The target is acylphosphatase from Fervidobacterium nodosum.

Target sequence: MLEVWKKWNVRGVVQGVGFRHFVKNVARAIGVRGYVKNEDDGSVTIVAGGNDEQIKELFRRIMEGNGWSYISDYDEIDLPKQEYKDFHVEF

Starting nanobody (VHH) binder, numbered sequentially like the target: EVQLVESGGGVVQPGGSLRLSCAASGFSISGYNLYWYRQAAGIERELIAAIVDRDLPVYVDSVKGRFTISRDNSENTMYLQMNSLRAEDTGLYYCATRRRGRNTISKKYWGQGTLVTVSS

Backbone model:
Amino acid sequence: MLEVWKKWNVRGVVQGVGFRHFVKNVARAIGVRGYVKNEDDGSVTIVAGGNDEQIKELFRRIMEGNGWSYISDYDEIDLPKQEYKDFHVEF
Amino acid sequence: EVQLVESGGGVVQPGGSLRLSCAASGFSISGYNLYWYRQAAGIERELIAAIVDRDLPVYVDSVKGRFTISRDNSENTMYLQMNSLRAEDTGLYYCATRRRGRNTISKKYWGQGTLVTVSS
Repeated sequence: MLEVWKKWNVRGVVQGVGFRHFVKNVARAIGVRGYVKNEDDGSVTIVAGGNDEQIKELFRRIMEGNGWSYISDYDEIDLPKQEYKDFHVEF
Repeated sequence: EVQLVESGGGVVQPGGSLRLSCAASGFSISGYNLYWYRQAAGIERELIAAIVDRDLPVYVDSVKGRFTISRDNSENTMYLQMNSLRAEDTGLYYCATRRRGRNTISKKYWGQGTLVTVSS
């Protein structure tokens, strides 16, 4: 099964609302590898790897949010396979 | 009409070099993420190199340090410089593009492929 790797940059109310830990917990539950990081411009970057179904499910849950976050805008980029063994928060 | 045309494939000995070109027509590549895929026989296409995020190149580990993706906006062409070629690099090489866009997943446009054979 071919791995799919994506990078998302999400904007809105996404910092200071527990969003990174929410993304990490969801990604780990699904089995997605990668990381989530706050950016200096107030956006959040998410790098995610898994099969097509896992990546679609993670994106769906990210867009639903955690009840405190709100995504007003996002970008998506395809990536070559990355070498992450787990999913973590980058500081 | 959007069109991508690869060229530069051929037969080369291990350790050799090839430069692939992908000429675009019907659109300007400057607004697009740019990709090279490779497909070995019986295997799904693999994304091996990309120009994304402020033209920052990204590579799969197996080609990092050996391959260089680049673009020339004035020629509306992207390139893949392949050095230190190995037998496992044999395959059909495709270029692809996807327009950058917010809140959407745009259609990816594909070339027809150019064959690279690294003979042992």

All structures and effects on binding here are computational predictions, not measurements.

## Variant 1: V52K

Q: Does V52K cost us anything in binding to the target?

A: No, predicted binding holds about level. In the binder's CDR2, V52 rests against target I77, whereas lysine forms a salt bridge with target D75. Binder N33 and Y35 pick up I77, but binder N103 loses its hydrogen bonds to target Y74, so gains and losses may cancel. The starting design remains our reference, the design to beat.

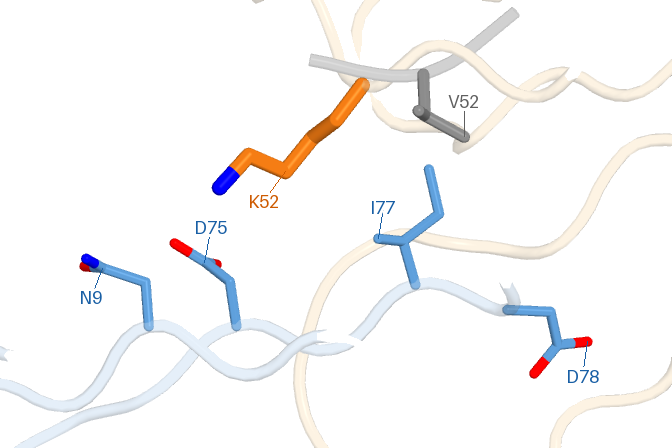
V52K near target D75 and I77, with the old side chain gray, the new one orange and target residues blue. The close-ups each come from a single predicted structure, whose polar contacts are dashed; the discussion ignores those that don't recur across predictions.

## Variant 2: I105P+K107E

Q: What's the binding verdict on I105P+K107E?

A: Favorable: stronger predicted binding, making this the reference. In CDR3, proline gives up the packing of I105 on target E76, and position 107 has no lasting contact before or after. Binder Y37 gains a hydrogen bond to target D78. Proline may stiffen the loop helpfully, but neither substitution can be credited alone.

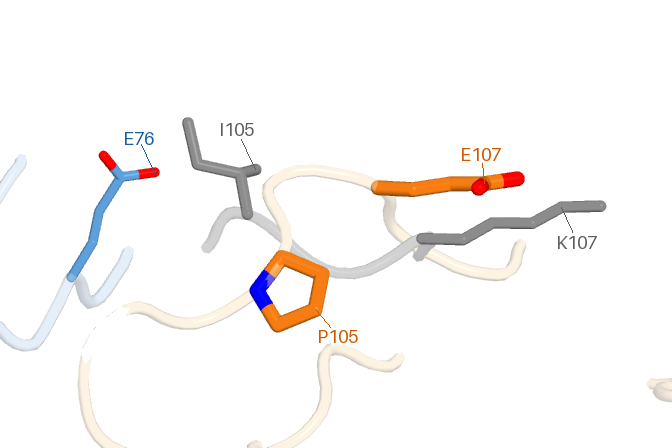
I105P+K107E, shown with target E76.

## Variant 3: T104V

Q: Is binding better after T104V, or not?

A: Better, the prediction says, and the substitution is kept. In the reference, this CDR3 threonine only grazes target Y74 and D75; valine hydrogen-bonds to Y74 through its backbone. Binder R98 leaves target D78 and the like-charged K6, and both it and binder S106 gain hydrogen bonds to target E76. This suggests a better-seated loop.

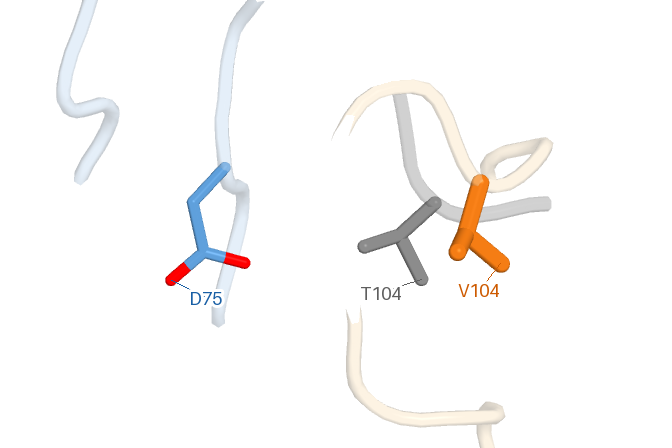
T104V beside target D75.

## Variant 4: R54E

Q: Would the R54E variant be preferred over the reference for engaging the target?

A: No; neither is predicted to bind better, so the reference stays. A few contacts change elsewhere, but neither side chain at this CDR2 position steadily touches the target, probably why reversing the charge matters little.

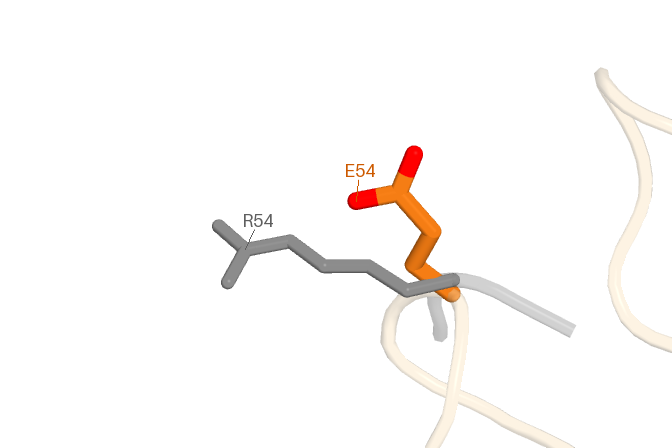
R54E, with no target residue close enough to draw.

## Variant 5: S28T+S106G

Q: Does S28T+S106G cost us any binding?

A: Yes, predicted binding falls. Position 28 in CDR1 makes no lasting contact either way, while glycine in CDR3 removes the hydrogen bond from S106 to target E76. Binder Y35, Y37 and R98 also lose hydrogen bonds. S106G looks the likelier cause, though it is not tested alone.

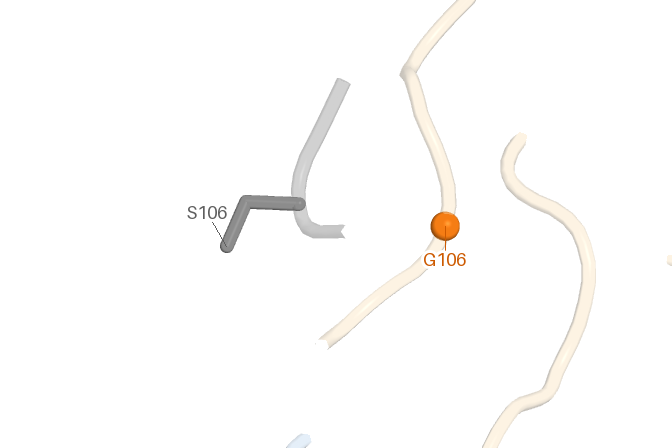
S106G, with the old binder laid onto the new pose and no target residue near enough to draw.

## Variant 6: V58S

Q: What's the binding verdict on V58S?

A: Unfavorable: weaker modelled binding. Both valine and serine at this CDR2 position lie against target P80, so the contacts alone don't explain the drop. A small polar side chain may be a poorer partner for the nonpolar proline ring.

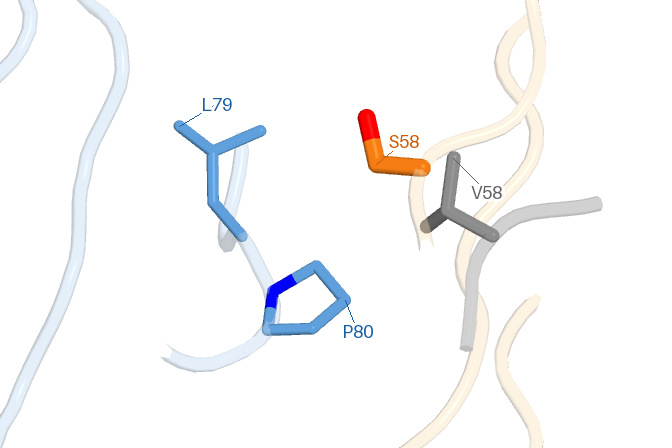
V58S beside target L79 and P80.

## Variant 7: Y59Q

Q: Is binding better after Y59Q, or not?

A: Not better; it is predicted to be worse. Tyrosine and glutamine at this CDR2 position both merely brush target P80, and binder V60 gains packing there. The contacts offer no clear reason for the loss.

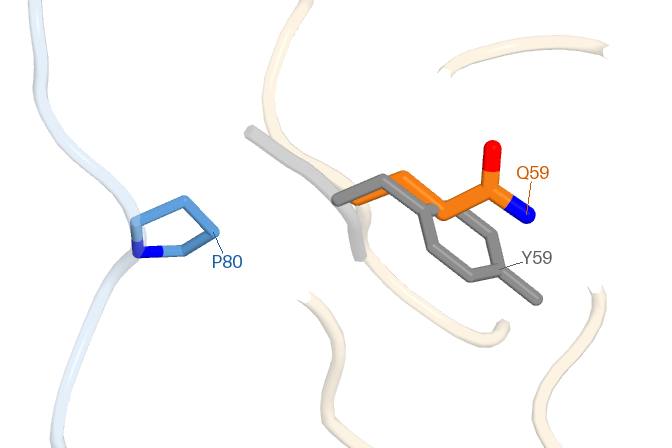
Y59Q near target P80.

## Variant 8: N103R

Q: Would N103R be preferred over the reference?

A: No, the reference is predicted to bind far better. In CDR3, N103 nestles against target D73 and Y74 and hydrogen-bonds to the Y74 backbone through both its backbone and its side chain. Arginine hardly meets Y74, and binder Y37 and R98 lose hydrogen bonds. The short amide seems to fit where a long side chain cannot.

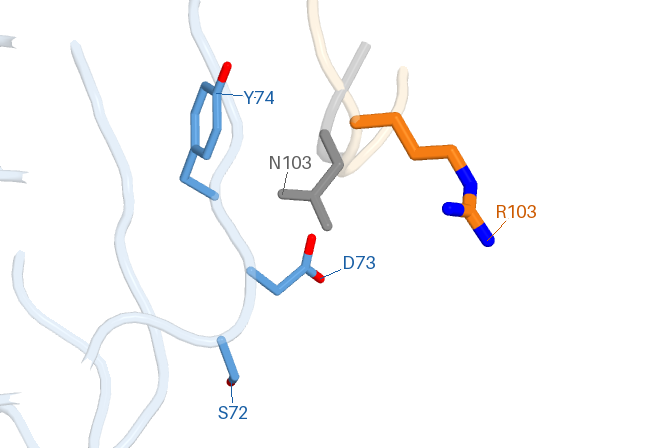
N103R beside target S72, D73 and Y74.

## Variant 9: N103Y

Q: Does N103Y cost us anything in binding?

A: Yes, a great deal of predicted binding is lost. The binder can no longer be placed reliably, so its new contacts are unknown. An aromatic ring probably cannot reproduce asparagine's close hydrogen bonding to target Y74.

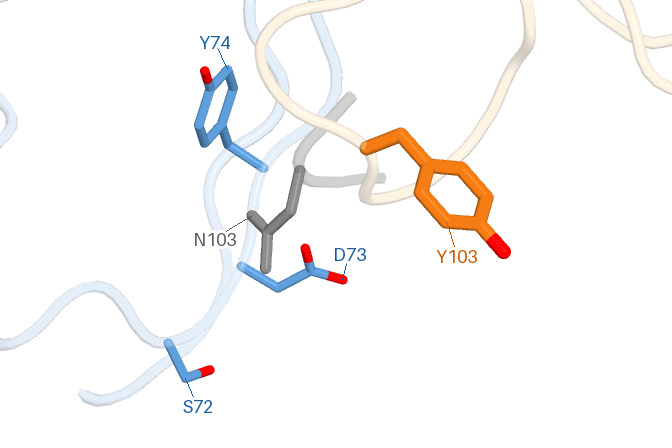
N103Y with target S72, D73 and Y74.

## Variant 10: R98Y+R102G

Q: What's the binding verdict on R98Y+R102G?

A: Unfavorable: far weaker predicted binding, with no trustworthy pose. Two CDR3 arginines go at once: R98, which forms a salt bridge with target E76, and R102, which forms one with target D73 and hydrogen-bonds to target N9. Their shares of the loss cannot be separated here.

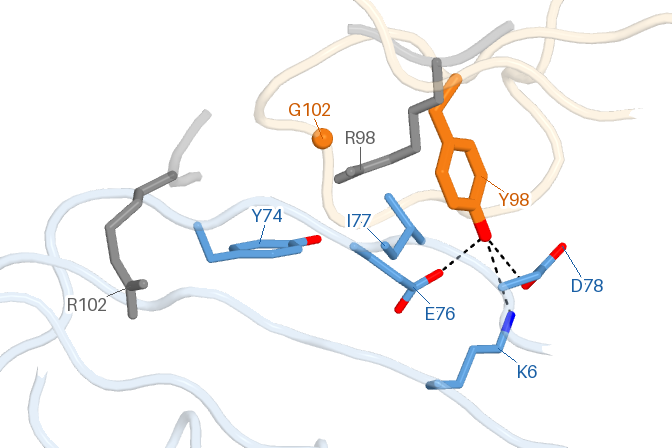
R98Y+R102G near target Y74, E76 and D78, with the old binder laid onto the new pose.

## Variant 11: R98H

Q: Is binding better after R98H, or not?

A: Better, yes, as modelled, and this becomes the reference. Arginine's salt bridge, hydrogen bond and packing with target E76 give way to a glancing touch from histidine. The contacts don't explain the gain, but that salt bridge is evidently dispensable.

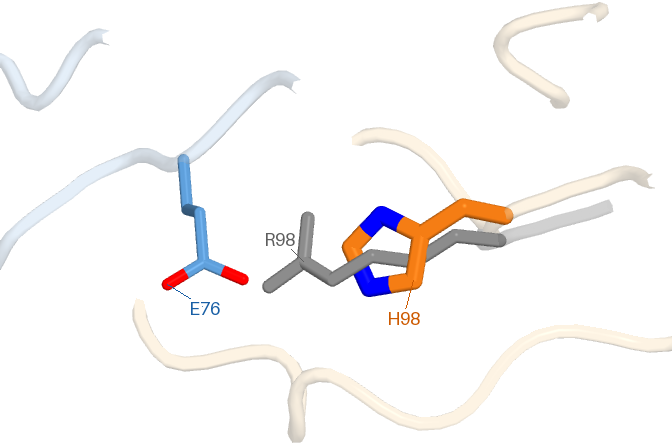
R98H beside target E76.

## Variant 12: R102T

Q: Would R102T be preferred over the reference for engaging the target?

A: No, the reference has far stronger computed binding. Binder R102 stretches across target R11, D73, Y74 and D75, pairing its charge with D73 and hydrogen-bonding to target N9. Threonine only skims D73 and Y74. Arginine's reach and charge apparently outweigh any repulsion from target R11.

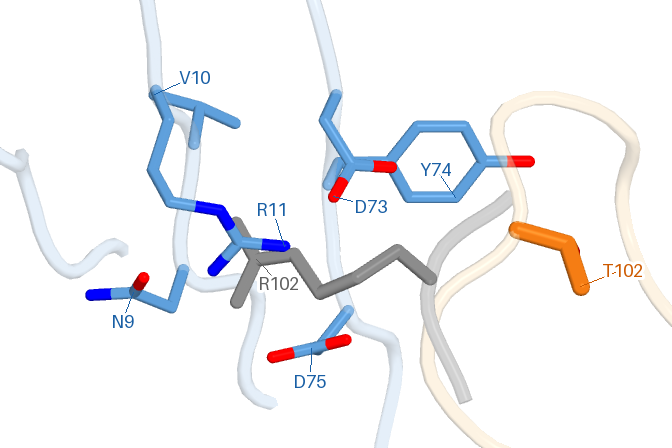
R102T among target N9, R11, D73 and Y74.

## Variant 13: R102A

Q: Does R102A cost us any binding?

A: Yes, the predicted loss is large. Of arginine's broad network, alanine retains only packing against target D73. With both polar threonine and nonpolar alanine falling short, the position seems to need length and positive charge.

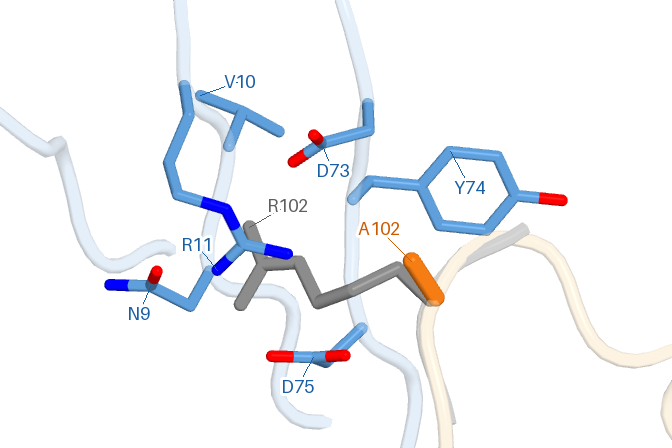
R102A among target N9, R11, D73 and Y74.

## Variant 14: Y35M

Q: What's the binding verdict on Y35M?

A: Unfavorable: much weaker predicted binding, and the binder's placement becomes uncertain. In CDR1, Y35 leans on target D78 and hydrogen-bonds to its backbone. Methionine has neither the rigid ring nor the hydroxyl, and either absence could matter.

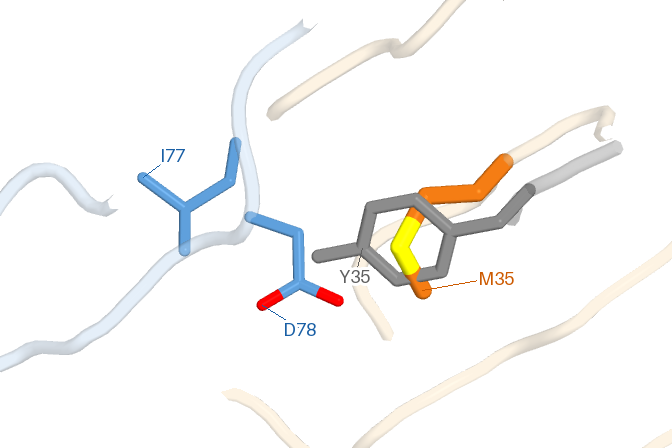
Y35M beside target I77 and D78.

## Variant 15: V58W

Q: Is binding better after V58W, or not?

A: It's far worse in the prediction, with no dependable pose. Tryptophan is probably too bulky for the spot where valine meets target P80. Taken with V58S, this points to a compact, nonpolar side chain.

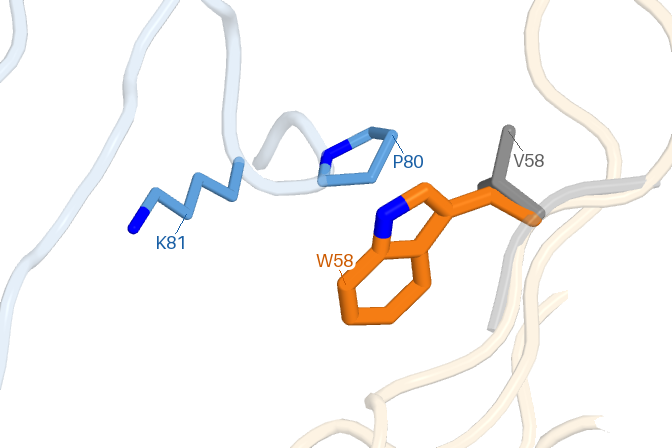
V58W near target P80 and K81, with the old binder laid onto the new pose.

## Variant 16: N103T+S106H

Q: Would N103T+S106H be preferred over the reference?

A: No, the reference is expected to bind far better. Threonine makes a hydrogen bond from its backbone to target Y74 but lacks asparagine's packing and side-chain bond. Histidine loses serine's hydrogen bond to target E76, and binder E44 and K108 also shed contacts. Either substitution could be responsible.

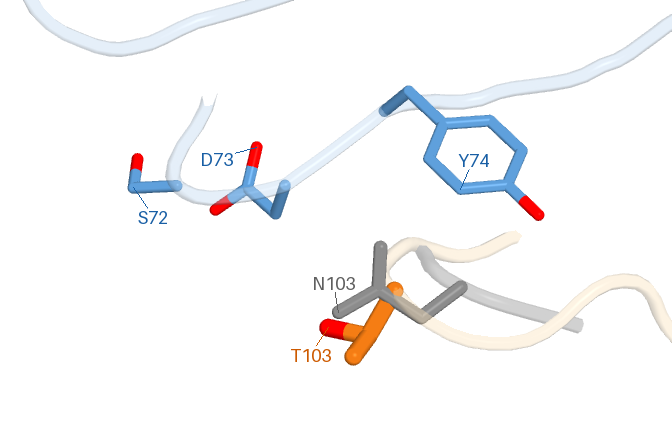
N103T beside target S72, D73 and Y74.

## Variant 17: V52D

Q: Does V52D cost us anything in binding?

A: Yes, modelled binding weakens, and the pose shifts. Valine's packing on target I77 becomes a faint touch on target K7 and I77. Although binder N33 and Y35 gain contacts, binder D53 loses its salt bridge to K7. Since lysine is tolerated here, the trouble may be a short acid next to D53 more than charge as such.

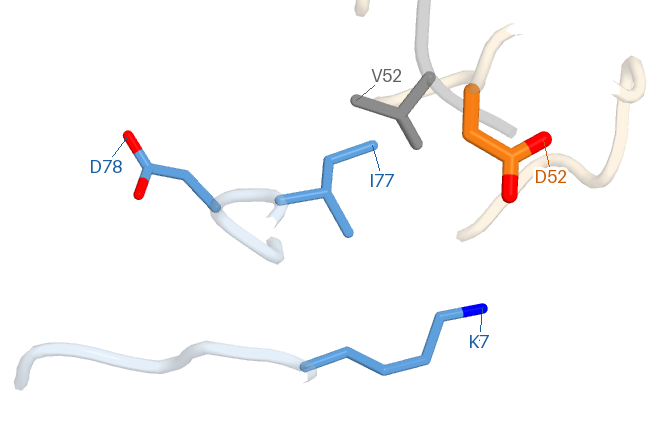
V52D near target K7, I77 and D78.

## Variant 18: D53L

Q: What's the binding verdict on D53L?

A: Unfavorable: predicted binding is far weaker, and no reliable pose emerges. Leucine is close to aspartate in shape but cannot form its salt bridge with target K7, suggesting that this charge pair anchors CDR2.

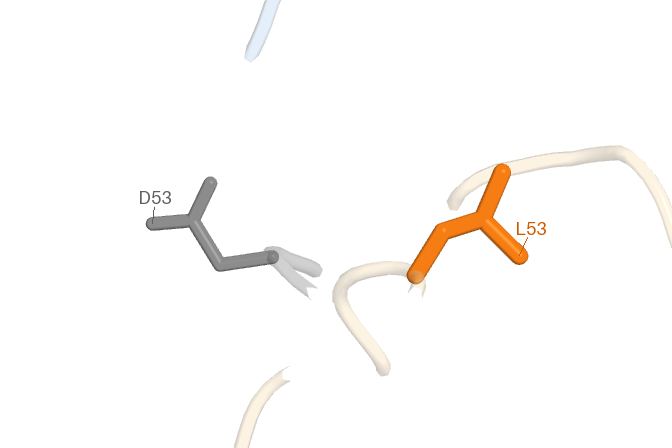
D53L, with the old binder laid onto the new pose and no target residue near enough to draw.

## Variant 19: N103G+S106G

Q: Is binding better after N103G+S106G, or not?

A: Not better; it is predicted to be far worse, with the pose left in doubt. The glycines remove side chains that hydrogen-bond to target Y74 and E76 and may also loosen CDR3. Their individual effects are not isolated.

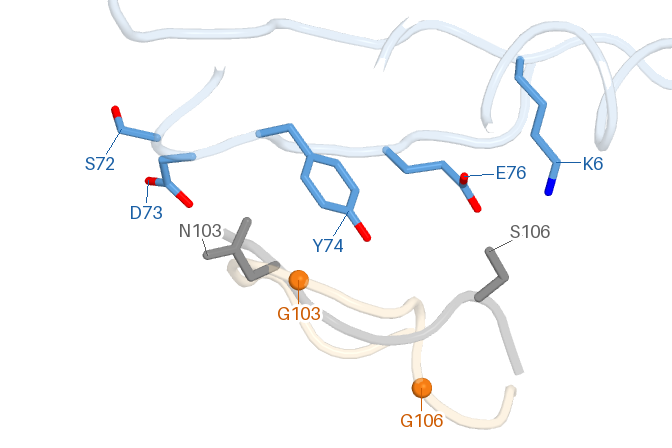
N103G+S106G with target D73, Y74 and E76.

## What this target wants

The best design carries R98H+T104V+I105P+K107E and is predicted to bind far better than the start, with a confidently modelled interface.

Final sequence: EVQLVESGGGVVQPGGSLRLSCAASGFSISGYNLYWYRQAAGIERELIAAIVDRDLPVYVDSVKGRFTISRDNSENTMYLQMNSLRAEDTGLYYCATHRRGRNVPSEKYWGQGTLVTVSS

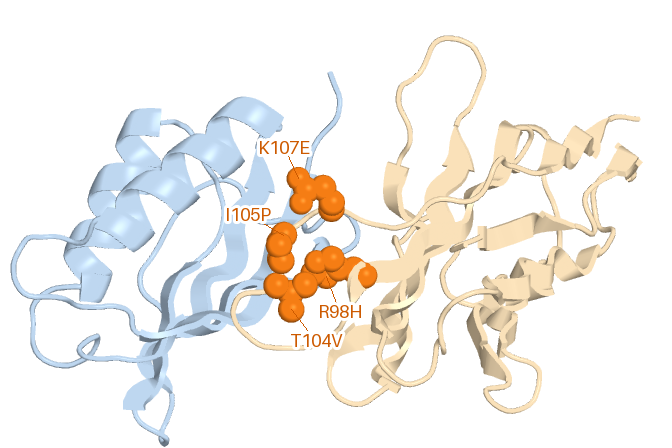
The final complex, with the target pale blue, the binder pale orange and side chains that differ from the start as orange spheres.

The predictions favor a binder that follows the target's acidic strand from D73 to D78 and continues onto P80. In CDR3, they favor a long, positive arginine at 102 for target D73 and N9, and a short amide, asparagine, at 103 for the backbone of target Y74. Binder S106 hydrogen-bonds to target E76, while binder Y35, supported by Y37 and K108, holds target D78.

In CDR2, they favor an acid at 53 for target K7 and a compact nonpolar residue at 58 for target P80, which binder framework L47 also covers. Position 52 accepts valine or lysine, and 59 does better as tyrosine than as glutamine.

The predicted gains come from CDR3 positions around these anchors: histidine at 98, valine at 104, and proline at 105 together with glutamate at 107. The predictions argue against shortening binder R102, replacing N103, Y35 or D53, placing aspartate at 52, or making 58 polar or bulky.